# A nanobody against a RES family NAD+ phosphorylase

How can a binder grip a patch of β-strands where acidic, basic and greasy side chains sit close together? Any polar group it covers gives up water and needs a new partner. That is the problem posed by this site on a RES family NAD+ phosphorylase from an unclassified Brevibacterium. All structures and outcomes here come from computation, and none has been measured.

Target sequence, possibly a single domain: MGRDRVTLQAPSVSLDGFLSKYVRKGTRWHRAHRRTLGAWFYASGMEGRFDLPAPDGTCYVANTAEVAARELIGPDFIEQGIVSDSFLDDRVVSQIILPTEANCAKTTDKDAFKFRLSNEISSTADYELTQGWAKSFRAAGFTGIWYQPRYSPDKGRALALFGPGGVMDVECLDRRELREVVAEMIKLDVVSTSLASAYEILDEPLE

Starting nanobody, numbered sequentially rather than by an antibody scheme: EVQLVESGGGVVQPGGSLRLSCVASRIDISSKSMAWYRQTPGNQRDWLATILSSGRIYYADSVKGRFTVSRDNAKNTVYLQMNSLRPEDTALYYCRDQDSAYWGQGTLVTVSS

A model of the two together, with the target as the first chain:
């Protein structure tokens, strides 16, 4: 099959009654980020899958440190089998306490199909499309998105949480070197690489 | 220069208890999230517990129910009460200011069988 098209469309029906997942304040989540930046950032740069435009933004967290790390290194590792040494050294994975409760659109629910949503929302590179879904979920009153992260298909779960764009302080329980987390999953080959496509991820903070 | 000095380590029998102290100088811990870690030779440091500036406390599953963290801001000190000690608790124990890169020097706990 030589077709390079996504079947998922922009939202065309009301998202009232879309499936929800309530996430409690105080639950433990993980975020990979540059060591020099804070652990919580609502991104508005429109480079992330579910980024909202300024003055709003989206913060991405994962259910485990391993999932956070896979989402961060996944593009380069899956495509080329390598991860940059400097990329690993510049980053940590923080275990954080969710600062607010969230009512998330549950995109992993089987009944999402009746809203014409497919798992392409988690896998497509068409971020204009996925950002359109994020806008529509926000307009429907959701404060985030509960989704299957692209590089953790089994038990991986991630949140894309909506809020005011920019940095927010968050309580951090633990910080691990990204290299340490990755080394538990794969044998590392150390190389230098371009960062543009390699850091496309739910967790990279932007200024 | 900021210093975190752990003390209270020693040799104890399985099932015993120890109380570790971490005394801070040149930082005020009352506004800090402070944590305890431990390390065995050849391994990464393992996170054990964090006491947040708000006073809320979180534990790793491996020590929950056996270890208790507390803080005395007037003494600029964090404590780790360790009960029901096991041989696998043998390690160097460190405290850390989670808002910065500062580590203590460590205090050795040996649980002898």
């Amino acid at each position: 099959m030589g077709r390079d098209r996504v079947t998922l469309q922009a939202p065309s029906v009301s998202l009232d009654g879309f499936l929800s997942k309530y996430v409690r304040k105080g639950t433990r989540w993980h975020r990979a980020h540059r060591r020099t930046l804070g652990a919580w950032f609502y991104a508005s740069g429109m480079e992330g899958r579910f980024d909202l435009p300024a003055p709003d933004g989206t913060c991405y967290v994962a259910n485990t440190a391993e999932v956070a790390a896979r989402e961060l290194i996944g593009p380069d590792f899956i495509e080329q089998g390598i991860v940059s040494d400097s990329f690993l050294d510049d980053r940590v994975v923080s275990q954080i306490i969710l600062p607010t409760e969230a009512n998330c659109a549950k995109t992993t629910d089987k009944d999402a199909f009746k809203f014409r949503l497919s798992n392409e929302i988690s896998s497509t590179a068409d971020y204009e499309l996925t950002q359109g879904w994020a806008k529509s979920f926000r307009a429907a009153g959701f404060t985030g998105i509960w989704y299957q992260p692209r590089y953790s298909p089994d038990k991986g779960r991630a949140l894309a949480l909506f809020g005011p764009g920019g940095v927010m302080d968050v309580e951090c329980l633990d910080r691990r070197e990204l290299r340490e987390v990755v080394a538990e999953m794969i044998k590392l080959d150390v190389v230098s690489t371009s960062l543009a496509s390699a850091y496309e991820i739910l967790d990279e903070p932007l200024e | 220069e900021v210093q975190l000095v752990e003390s209270g380590g020693g040799v104890v029998q399985p099932g015993g208890s120890l109380r570790l102290s971490c005394v801070a100088s040149r930082i005020d811990i009352s506004s800090k999230s402070m944590a305890w870690y431990r390390q065995t030779p050849g391994n990464q440091r393992d996170w054990l517990a964090t006491i947040l500036s708000s006073g809320r406390i979180y534990y790793a599953d491996s020590v929950k129910g056996r270890f208790t963290v507390s803080r005395d801001n007037a003494k600029n000190t964090v404590y780790l009460q360790m009960n029901s000690l096991r041989p696998e608790d043998t390690a160097l124990y460190y405290c850390r200011d989670q808002d910065s890169a500062y580590w203590g020097q460590g205090t050795l706990v040996t649980v002898s069988s």

The nanobody initially centres on the target's strand residues L173 and D174, using framework residues Y37 and W47 along with CDR2 and CDR3. Each step alters the working design, the best so far.

## Y58→T

What does threonine do at CDR2 position 58? Y58→T comes out far behind in the prediction. The tyrosine lies against the target's R28, I97 and L173, whereas the variant finds no reliable placement. Threonine may offer too little to make up for the ring.

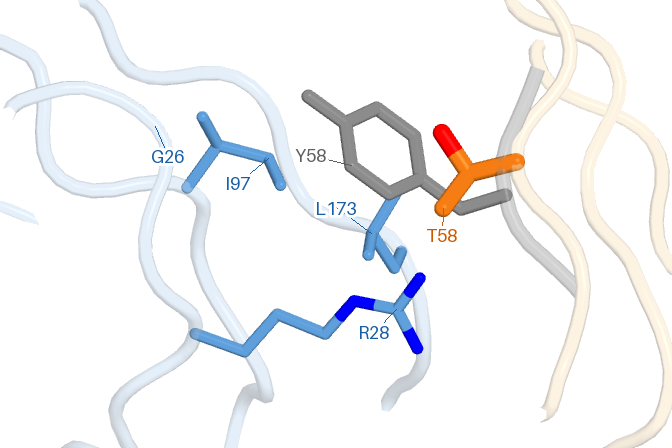
Y58→T near target G26, R28, I97 and L173, with the old side chain gray, the new orange and the target blue. In every panel, a dashed line is a polar contact in that particular model; only those that persist from model to model count as bonds in the text.

## Y59→K

And lysine next door? With Y59→K, predicted binding is essentially unchanged, and tyrosine stays. Both residues hydrogen-bond to target R28 through their own backbone, which probably explains the tolerance.

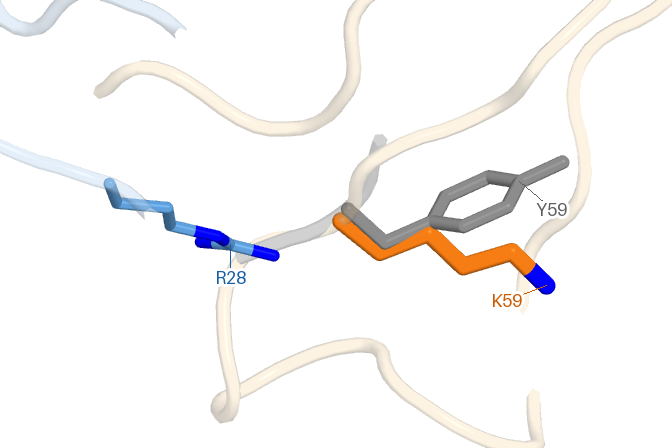
Y59→K beside target R28.

## Y58→F

What if position 58 keeps its ring but loses its hydroxyl? Y58→F reduces predicted binding. The packing against target R28, I97 and L173 gives way to an uncertain pose, suggesting that a polar group is useful beside the arginine.

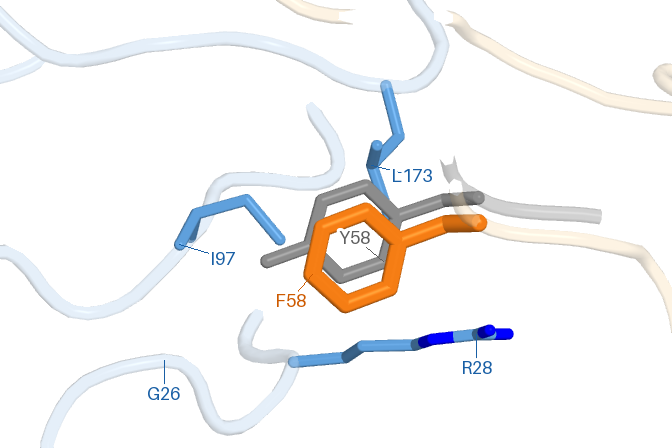
Y58→F with target G26, R28, I97 and L173.

## T50→D

How does an acid fare at CDR2 position 50? Predicted binding is sharply reduced by T50→D. Threonine both touches target L173 and hydrogen-bonds to its backbone; with aspartate, no convincing complex emerges. A charge is plausibly costly against leucine and near the target's acidic D174.

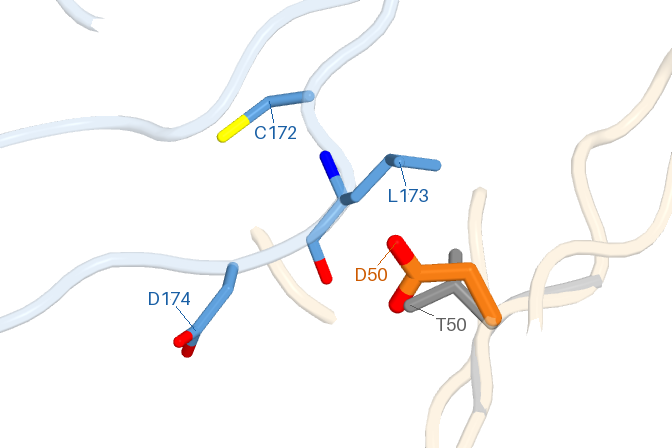
T50→D laid onto the earlier pose, with target C172, L173 and D174.

## Y58→F and Y59→F

Suppose both tyrosines become phenylalanine? Y58→F with Y59→F comes out behind in the prediction. Without a dependable pose, neither position's contact with target R28 can be confirmed. Y58→F alone does similarly, so this says little about position 59.

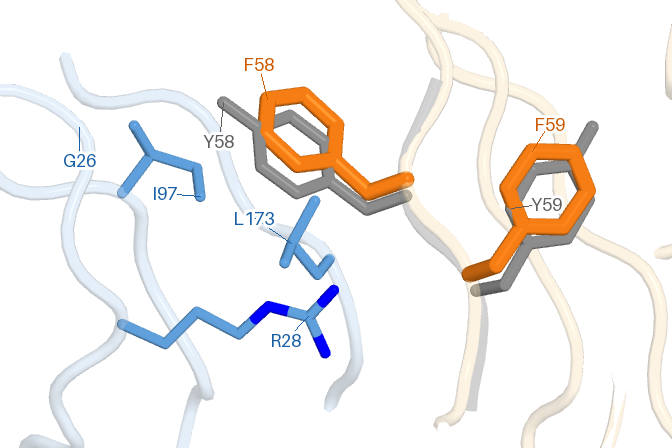
Y58→F and Y59→F with target G26, R28, I97 and L173.

## L52→Y and Y59→D

What follows from adding a ring and an acid to CDR2? L52→Y with Y59→D greatly reduces predicted binding. L52 rests on target E171 and Y59 bonds to target R28, but the variant's placement is unresolved. Crowding at 52 or the charge at 59 could be responsible.

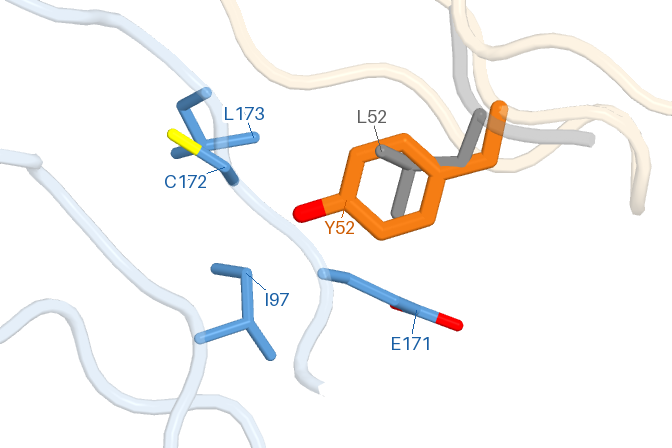
L52→Y laid onto the earlier pose, with target I97, E171, C172 and L173.

## Y58→D

What about aspartate at 58? Y58→D improves predicted binding and enters the working design. Aspartate gives up tyrosine's contact with target I97, still touches R28 and L173, and forms a salt bridge with R28. The binder's L52 also gains contact with L173, while its R56 settles against target G26 and hydrogen-bonds to that backbone. Since threonine is small too, charge pairing is a likelier explanation than size.

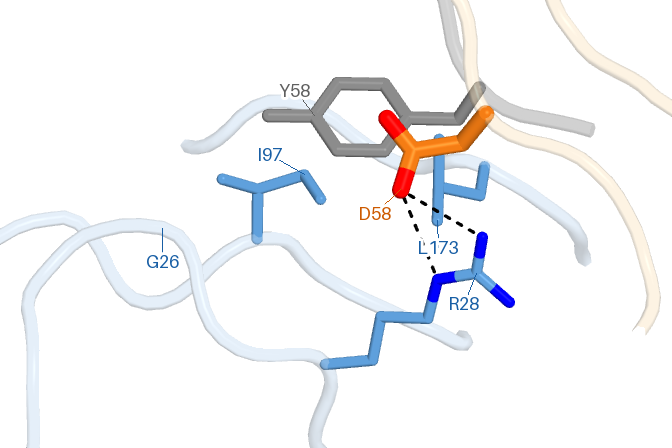
Y58→D with target G26, R28, I97 and L173.

## R96→Y

How does tyrosine compare with arginine at the base of CDR3? R96→Y falls far behind in the prediction, with no trustworthy pose. The arginine only grazes target R175, so its contacts do not explain the loss.

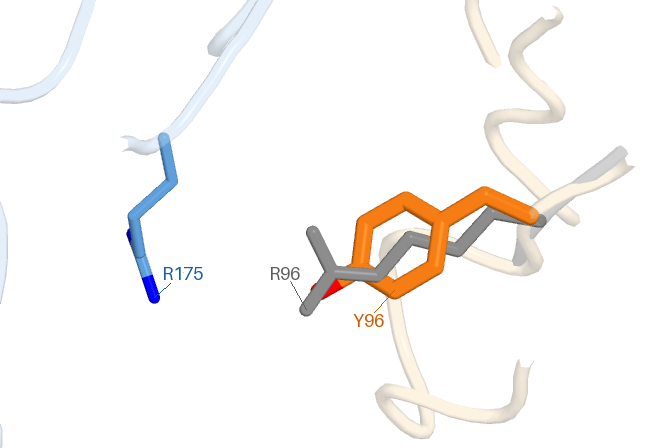
R96→Y laid onto the earlier pose, beside target R175.

## T50→P

What does proline do at 50? T50→P brings a large drop in predicted binding. Threonine's packing and hydrogen bond at target L173 give way to an unsettled complex. Proline, like a charged aspartate, has no hydroxyl to donate that bond, and it may also distort the binder's strand.

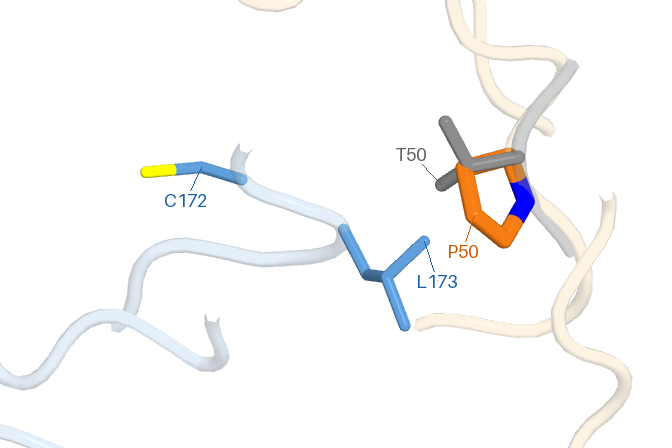
T50→P laid onto the earlier pose, with target C172 and L173.

## R56→T and Q98→F

What happens with threonine in CDR2 and phenylalanine in CDR3? Predicted binding is reduced by R56→T with Q98→F. R56 lies against target G26 and I97 and bonds to the G26 backbone, while Q98 bonds to the L173 backbone. The variant cannot be placed with confidence, and either the shorter reach or the bulky ring might be the cause.

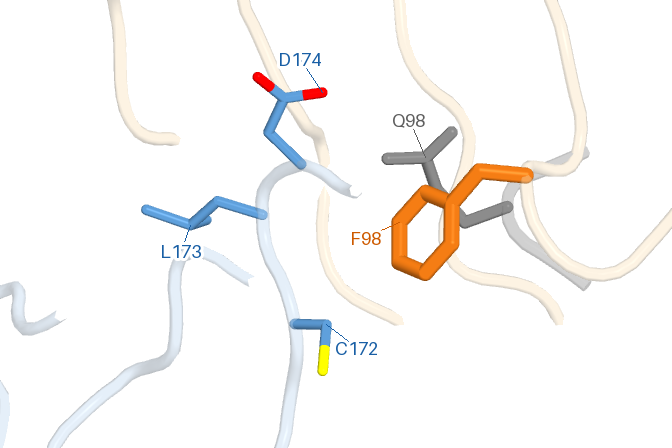
Q98→F laid onto the earlier pose, with target C172, L173 and D174.

## S53→R and D99→N

Suppose CDR2 gains a base while CDR3 loses an acid? S53→R with D99→N comes out ahead in the prediction, and both join the working design. Serine has no lasting target contact, whereas arginine forms a salt bridge with D169 in a target loop. Position 99 makes no consistent contact either way, and the binder's W47 loses its packing on target R28. The bridge is an appealing explanation, but removing an acid near this acidic patch could also help.

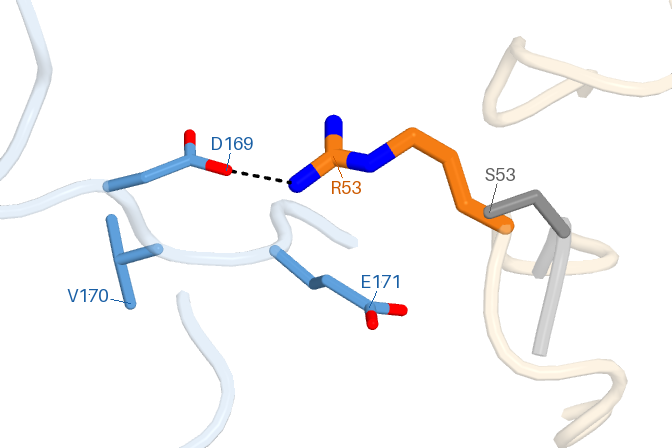
S53→R with target D169, V170 and E171.

## L52→K and R96→Q

What if a positive charge is added at 52 and removed at 96? L52→K with R96→Q comes out behind in the prediction. In the working design, L52 covers target E171 and L173, and R96 now bonds to the R175 backbone. The variant docks differently, with K52 bonding to the backbone of target D16 and Q96 just brushing target D56. Either replacement could have loosened the original arrangement.

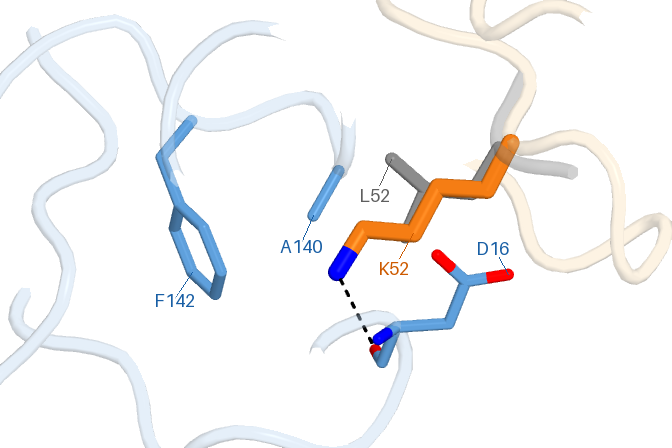
L52→K with target D16, A140 and F142, the old binder laid onto the new pose.

## R96→W

And tryptophan at 96? Predicted binding is heavily reduced by R96→W. The hydrogen bond to the target's R175 backbone fades to a glancing touch. The binder shifts, losing Y37's packing on target D174 and Q44's hydrogen bond to target R176. Together with the tyrosine result, this suggests that a rigid ring substitutes poorly for a flexible, charged chain.

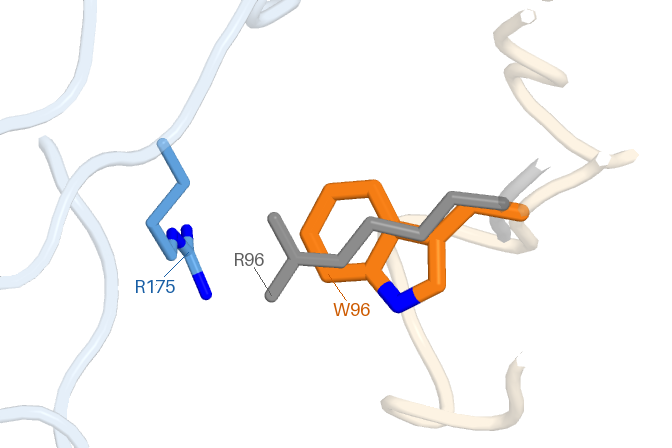
R96→W beside target R175.

## Q98→A

What comes of trimming CDR3 position 98 to alanine? Q98→A improves predicted binding and is carried forward. Glutamine's hydrogen bond to the target's L173 backbone is exchanged for a backbone-to-backbone bond with R175, and the binder's R96 gains a salt bridge with target D174. The smaller residue probably lets the loop sit closer to the strand.

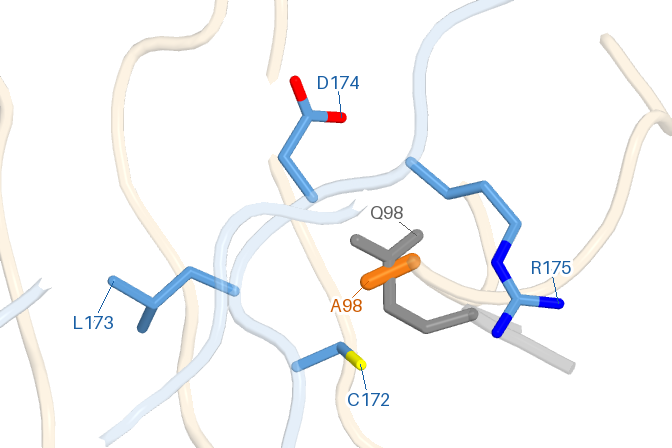
Q98→A with target C172, L173, D174 and R175.

## L52→N and S54→T

How do asparagine and threonine fare together in CDR2? L52→N with S54→T lands far behind in the prediction, without a credible pose. L52 packs against target E171 and L173, and S54 bonds to E171 through both backbone and side chain. Lost nonpolar cover or crowding by threonine's methyl could each account for it.

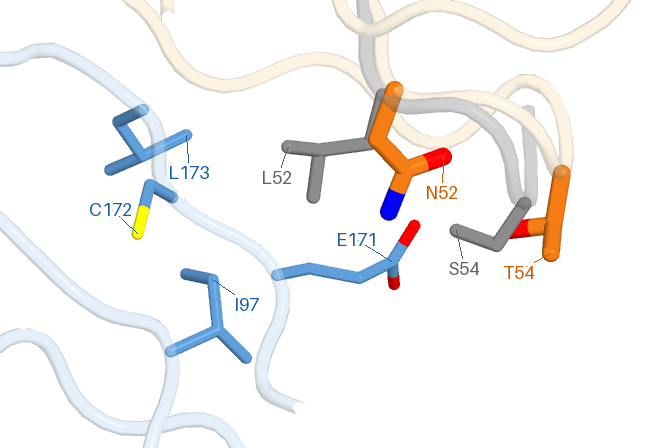
L52→N laid onto the earlier pose, with target I97, E171, C172 and L173.

## What this target wants

The best design carries S53→R, Y58→D, Q98→A and D99→N. It comes out far ahead of the start in the prediction, although its modelled interface is only moderately certain.

Final sequence: EVQLVESGGGVVQPGGSLRLSCVASRIDISSKSMAWYRQTPGNQRDWLATILRSGRIDYADSVKGRFTVSRDNAKNTVYLQMNSLRPEDTALYYCRDANSAYWGQGTLVTVSS

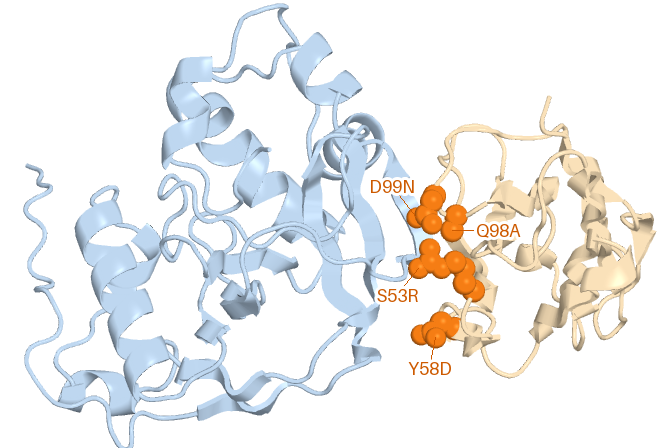
The final complex, with the target pale blue, the binder pale orange and side chains that differ from the start as orange spheres.

The predictions favor covering target L173 with the binder's W47, T50 and L52, and surrounding that core with matched charges: binder D58 with target R28, R53 with D169, and R96 with D174. They also favor bonds to the target's backbone, from a hydroxyl at 50, arginines at 56 and 96, and the main chain of a small residue at 98. The binder's Y37, Q44 and S54 add hydrogen bonds to target D174, R176 and E171, respectively. Position 59 contributes through its backbone and accepts lysine.

The predictions disfavor aspartate or proline at 50, threonine or phenylalanine at 58, and aromatic rings at 96. Keeping L52, S54 and R56 is prudent, though the evidence is weaker because each is changed only alongside another replacement.